Scientist: The target is the toxin HicA: MNDEKLPILRPLELINALERIGFENTRKSKGSHFRYCHPDGRKTTVPVHKGKTIGRGLLRKILKDVNISVSELKKHL

The starting design is an antibody Fv: VH: EVQLVESGGGLVQPGGSLRLSCAASGFTLSNYRMHWVRQAPGKGLEWVAYINPKIGNTDYADSVKGRFTISADTSKNTAYLQMNSLRAEDTAVYYCARRTGPATYRGYSYIGYWGQGTLVTVSS VL: DIQMTQSPSSLSASVGDRVTITCRASQDILKNLAWYQQKPGKAPKLLIYSASSLQSGVPSRFSGSGSGTDFTLTISSLQPEDFATYYCQQKFLTQLTFGQGTKVEIK

Predicted structure:
Amino acid sequence: MNDEKLPILRPLELINALERIGFENTRKSKGSHFRYCHPDGRKTTVPVHKGKTIGRGLLRKILKDVNISVSELKKHL
Amino acid sequence: EVQLVESGGGLVQPGGSLRLSCAASGFTLSNYRMHWVRQAPGKGLEWVAYINPKIGNTDYADSVKGRFTISADTSKNTAYLQMNSLRAEDTAVYYCARRTGPATYRGYSYIGYWGQGTLVTVSS
Amino acid sequence: DIQMTQSPSSLSASVGDRVTITCRASQDILKNLAWYQQKPGKAPKLLIYSASSLQSGVPSRFSGSGSGTDFTLTISSLQPEDFATYYCQQKFLTQLTFGQGTKVEIK
Repeated sequence: MNDEKLPILRPLELINALERIGFENTRKSKGSHFRYCHPDGRKTTVPVHKGKTIGRGLLRKILKDVNISVSELKKHL
Repeated sequence: EVQLVESGGGLVQPGGSLRLSCAASGFTLSNYRMHWVRQAPGKGLEWVAYINPKIGNTDYADSVKGRFTISADTSKNTAYLQMNSLRAEDTAVYYCARRTGPATYRGYSYIGYWGQGTLVTVSS
Repeated sequence: DIQMTQSPSSLSASVGDRVTITCRASQDILKNLAWYQQKPGKAPKLLIYSASSLQSGVPSRFSGSGSGTDFTLTISSLQPEDFATYYCQQKFLTQLTFGQGTKVEIK
């Protein structure tokens, strides 16, 4: 549709939004990568690095993986 | 009206087994994340187990891993906790608990509904 | 592993007093914190969610505040029915962690 500004998010903020949409962590991977799955089959991986925000490219990839617009994401922040 | 009714508690010897049931009414179990939370006599609340029946995801407290199994039968709208190799420290009131909202749109991380609890006593 | 520490473990107060209970998380949990009330012989009841949001049906004398690691539950004017044990609770991933509880007794 249109390009809204990507928010600047810490990993826990993105995780909270994904959980509010219905995703949940299904696996603690080695290191800082957390697998998230939705009951409808959507899935993605969220890297969690303490004290860091999520890079723009990574956030766009996660939103693409889960087929969620920036505006839909913002409703859950 | 949302209701959770636990059953299956009782007296059991150490090393024994017991299965708790949580009959749910007023909502469809498969749409909600469920927990078991226990409370030893005179003590605080301790989380035990988690299930998301929609996707079959489960998780357990370290104190019960390998001994307890949470499950759900969506056709009976009932959750279960199978407790094996019971120990005296498992003595507690066990609560079945549902999160406040459904998992799909506004999933909430907080427990909005609790059952009345069922007492499990592990004693020789 | 996120640990939750409540203070105090117990307190005595009179009807009408302002009561403050604190909860500290071992790491930043944003506002992912709830408060529960439990009366003797009863199941817990949700009071506050998301650190400061009042659950439906809960009297307005209850309030919550904080973010990050330090959180507070306040009862502005203690009533006889507020005689209970209070627990904070956080969630990380699928796991729940409760504080050890704060027992509020009438003097």

How does it sit on the target?

Colleague: Numbering each chain sequentially, heavy-chain R33, Y50, N52 and N57 surround target E24, while heavy-chain K54 and I55 rest against target P39. Light-chain D28, L30, N32 and K91 follow a target stretch from R10 to E19, much of it helical. All structures and outcomes here come from a prediction model, so real binding may differ.

Scientist: Heavy-chain I55 packs against target E24 and P39. Is I55L predicted to bind more strongly?

Colleague: No, it appears to bind far more weakly, and no reliable pose emerges. Leucine branches farther from the backbone, a shape that may fit poorly in these surroundings.

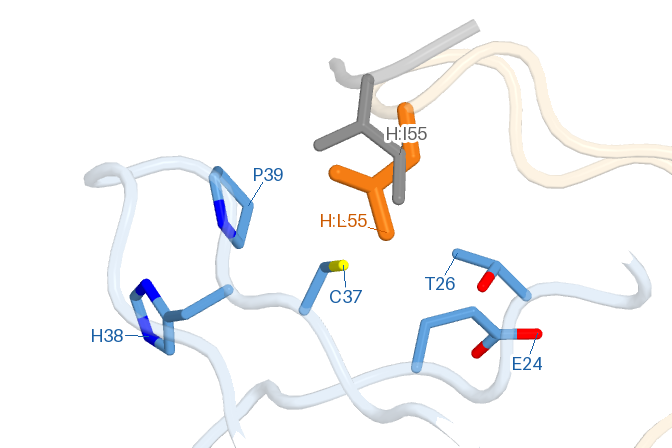
Heavy-chain I55L near target E24 and P39, with the old side chain gray, the new one orange and target residues blue. These views use one predicted model apiece and draw its polar contacts as dashes; a bond that most other predictions lack is treated as absent in the text.

Scientist: Heavy-chain Y50 hydrogen bonds to target E24 and packs against it. Claim: Y50L binds better than the reference. Agree or disagree?

Colleague: Disagree; predicted binding is much worse, with no dependable pose. Leucine has neither the hydroxyl nor the flat ring, and probably E24 benefits from both.

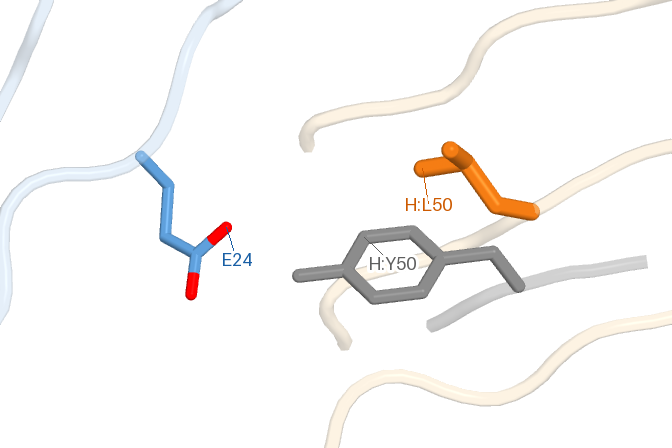
Heavy-chain Y50L beside target E24.

Scientist: Heavy-chain R106 has no stable target contact. Is R106T a better binder than the reference?

Colleague: No, they are predicted to be on par. The threonine hydrogen bonds to the backbone of target R20, apparently to little benefit, so the arginine stays.

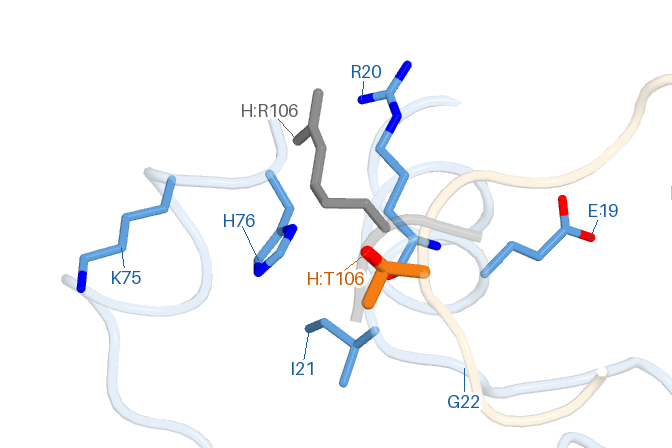
Heavy-chain R106T near target R20, K75 and H76.

Scientist: Back to heavy-chain I55, against target E24 and P39. I55F: keep or toss?

Colleague: Toss; predicted binding worsens sharply. The model cannot place this mutant with confidence, perhaps because the ring is too bulky for the spot.

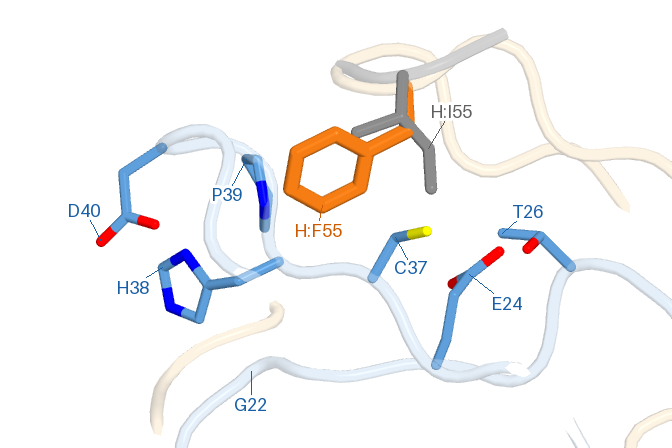
Heavy-chain I55F laid onto the earlier design's pose, near target E24 and P39.

Scientist: Heavy-chain R33 forms a salt bridge with target E24 and a hydrogen bond to the target G22 backbone. Does R33H show enhanced affinity?

Colleague: No, predicted affinity is greatly diminished, and the pose is uncertain. Histidine may occupy space awkwardly without reproducing arginine's bonds, though that is only an inference.

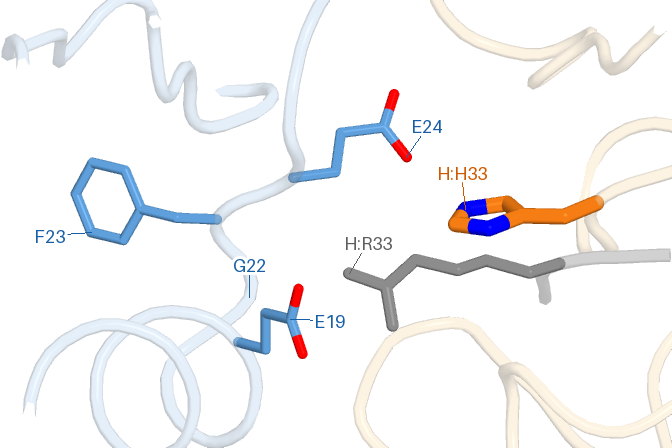
Heavy-chain R33H near target G22 and E24.

Scientist: Is heavy-chain R33G, which removes that same side chain from target G22 and E24, a favourable change?

Colleague: Yes, it is predicted to be favourable and becomes the reference. Glycine makes no lasting contact, and heavy-chain N57 stops packing on target E24, but heavy-chain R99 now forms a salt bridge to E24. Removing the side chain plausibly opens room that histidine would still fill.

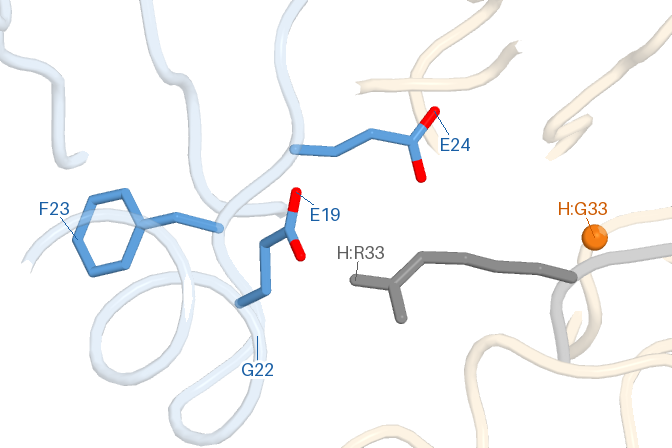
Heavy-chain R33G near target G22 and E24.

Scientist: Heavy-chain N57 hydrogen bonds to target E24 and the N25 backbone, and packs on target T26. Is N57G predicted to bind more strongly?

Colleague: No, far more weakly, without a trustworthy pose. The small amide links to two neighbouring target residues, and glycine probably forfeits that anchor while loosening the loop.

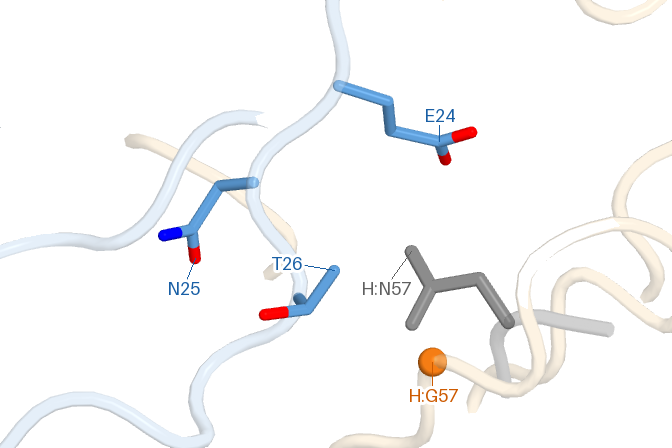
Heavy-chain N57G beside target E24, N25 and T26.

Scientist: Heavy-chain Y50 still bonds to and packs on target E24. Claim: Y50N beats the reference.

Colleague: Disagree; it is expected to bind much worse, and no clear pose forms. Asparagine can donate a hydrogen bond but is likely too short to stand in for tyrosine.

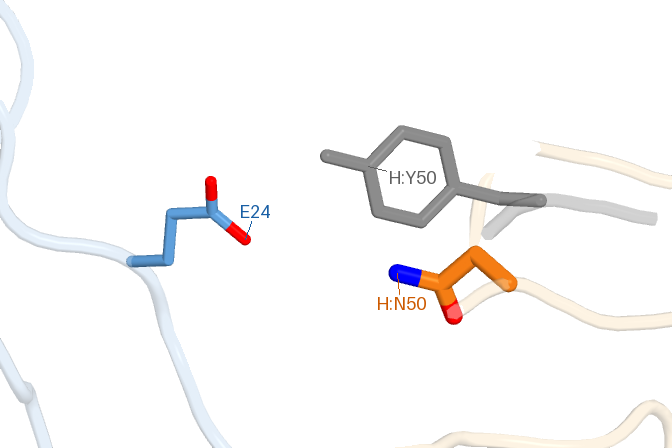
Heavy-chain Y50N beside target E24.

Scientist: Is heavy-chain Y50R, swapping that tyrosine contact with target E24 for a positive charge, the better binder?

Colleague: No, it is predicted to be far poorer, again with no settled pose. With hydrophobic, short polar and charged replacements all losing, the site seems to need a rigid ring holding a hydroxyl in place.

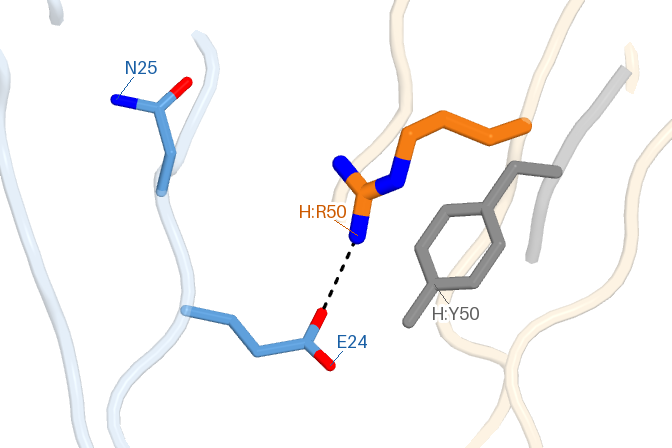
Heavy-chain Y50R near target E24 and N25.

Scientist: Heavy-chain I55 still packs on target E24 and P39. I55L again, now alongside heavy-chain G33: keep or toss?

Colleague: Keep; predicted binding improves, making this the reference. The leucine packs on target P39 and no longer on E24, which hardly explains the gain. Only R33G separates this mutant from the earlier I55L, so the effect depends on position 33, perhaps through a shift in how the loops settle.

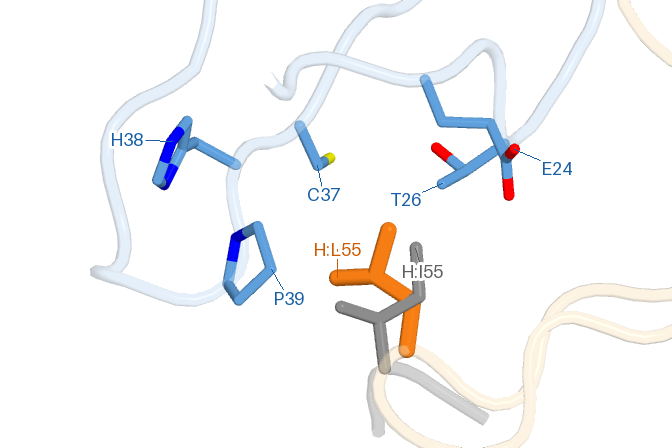
Heavy-chain I55L near target E24, C37 and P39.

Scientist: Heavy-chain K54 packs on target P39, and heavy-chain T104 grazes target R20. Does K54Y/T104V enhance affinity?

Colleague: No, computed affinity is greatly diminished. Both new residues keep those contacts, while heavy-chain Y108 loses a hydrogen bond to the target E19 backbone. The loop carrying Y108 may be disturbed, but neither mutation can be blamed individually.

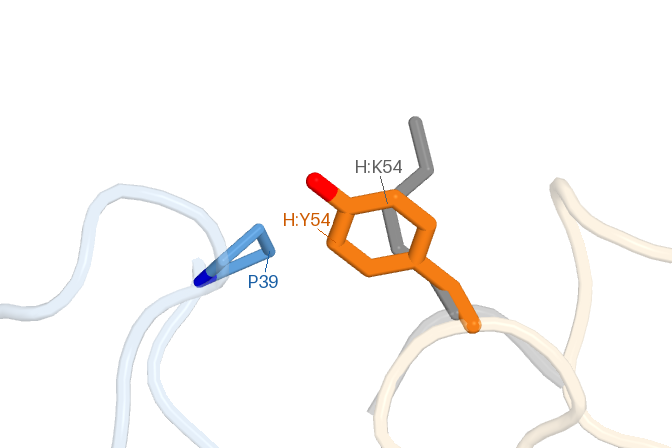
Heavy-chain K54Y beside target P39.

Scientist: In the reference, heavy-chain R106 now packs on target R20, despite their like charges, and hydrogen bonds to the target K75 backbone. Is R106Y favourable?

Colleague: No, the prediction is unfavourable. Tyrosine finds no steady partner, and light-chain F92 comes off target F34. Threonine was tolerated in the starting design and made a hydrogen bond, so keeping some contact here may matter more than removing the charge.

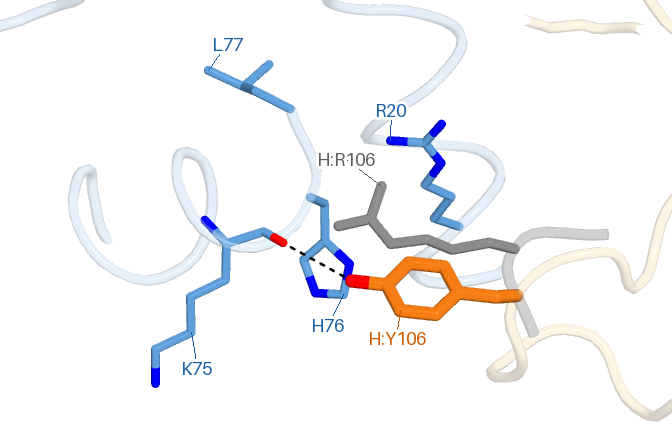
Heavy-chain R106Y near target R20, K75 and H76.

Scientist: Light-chain F92 packs on target F34 in the reference. Is F92L predicted to bind more strongly?

Colleague: No, far more weakly. The leucine touches target L12 instead. Heavy-chain L55 gains contact with target E24, but light-chain T94 leaves it, and heavy-chain R106's charge moves away from target R20. Losing the contact between two aromatic rings may unsettle the wider interface.

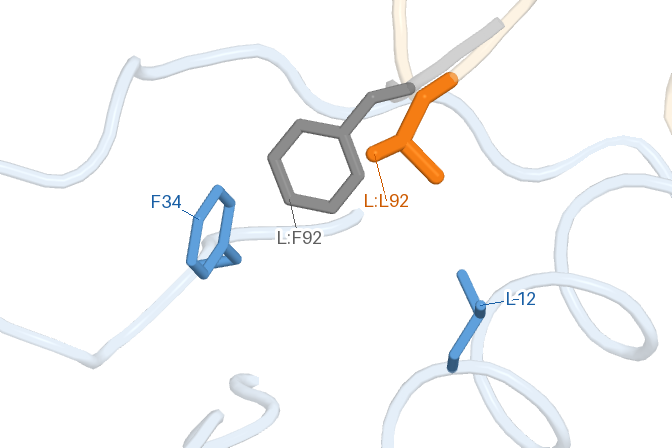
Light-chain F92L near target L12 and F34.

Scientist: Light-chain L93 packs on target N25 and F34. Claim: L93I is the better binder.

Colleague: Disagree; it is modelled to bind worse. Isoleucine keeps only F34. Light-chain F92 loses target F34, heavy-chain Y108 loses its bond to target E19, and heavy-chain L55 trades target P39 for E24, although light-chain L30 gains target N16. Branching next to the backbone probably fits this spot less well.

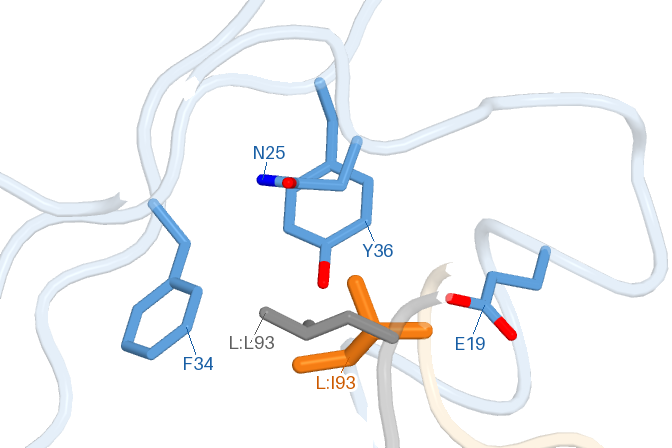
Light-chain L93I near target N25 and F34.

Scientist: Heavy-chain R99 holds the salt bridge to target E24, and heavy-chain A103 lightly brushes target E19, R20 and G22. Is R99Y/A103T better than the reference?

Colleague: Yes, it is the better binder by prediction and becomes the reference. Y99 has no steady target contact, and T103 only skims target G22 and P39. Elsewhere in the heavy chain, L55 adds packing on target E24 and C37, and the T104 backbone hydrogen bonds to target H38. Heavy-chain Y108 lets go of target E19, and heavy-chain R106's charge leaves target R20. The gain likely comes from the loop reseating, and neither mutation can be credited alone.

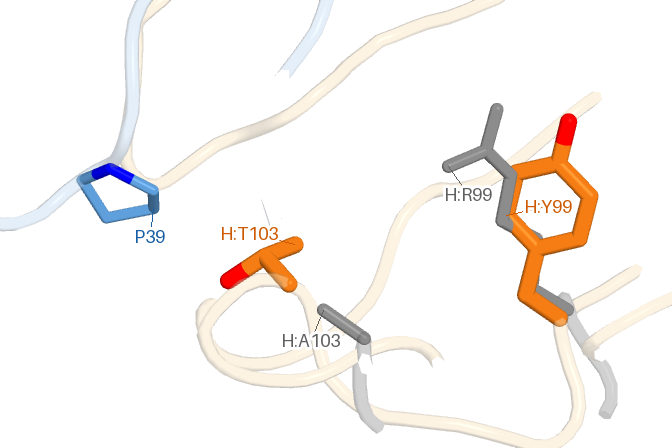
Heavy-chain R99Y/A103T near target P39, with the old binder laid onto the new pose.

Scientist: Which design is best overall?

Colleague: That one, carrying heavy-chain R33G/I55L/R99Y/A103T. Its modelled interface is confident, and it is predicted to bind far better than the start: VH: EVQLVESGGGLVQPGGSLRLSCAASGFTLSNYGMHWVRQAPGKGLEWVAYINPKLGNTDYADSVKGRFTISADTSKNTAYLQMNSLRAEDTAVYYCARYTGPTTYRGYSYIGYWGQGTLVTVSS VL: DIQMTQSPSSLSASVGDRVTITCRASQDILKNLAWYQQKPGKAPKLLIYSASSLQSGVPSRFSGSGSGTDFTLTISSLQPEDFATYYCQQKFLTQLTFGQGTKVEIK

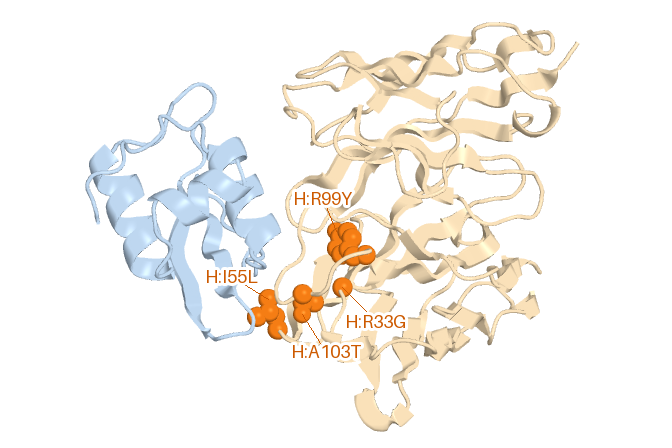
The whole final complex, with the target pale blue, the binder pale orange and side chains that differ from the start as orange spheres.

Scientist: So what does this target want from a binder?

Colleague: The predictions favour neutral hydrogen bond donors around target E24: heavy-chain Y50, N52 and N57. A salt bridge there appears dispensable. They favour glycine at heavy-chain 33 and, given that glycine, leucine at heavy-chain 55, packing on target E24, C37 and P39, with heavy-chain K54 also on P39.

In the best design, heavy-chain T104, R106 and G107 use their backbones to bond to target H38 and R20, while heavy-chain Y105 meets target I21 and H76, and heavy-chain Y108 packs on R20. Light-chain D28 and K91 complement the charges of target R10 and E19, light-chain N32 bonds to target N16, and light-chain L30 covers target L12 and E13, though no mutant probes those four. Near target F34, the predictions favour light-chain L93 and F92, even though F92 is not among the final contacts.

They argue against replacing heavy-chain Y50 or stripping heavy-chain N57, and against the rings tried at heavy-chain 33, 55 and 106. Even a conservative swap needs judging in context, since its predicted effect can reverse when another position changes.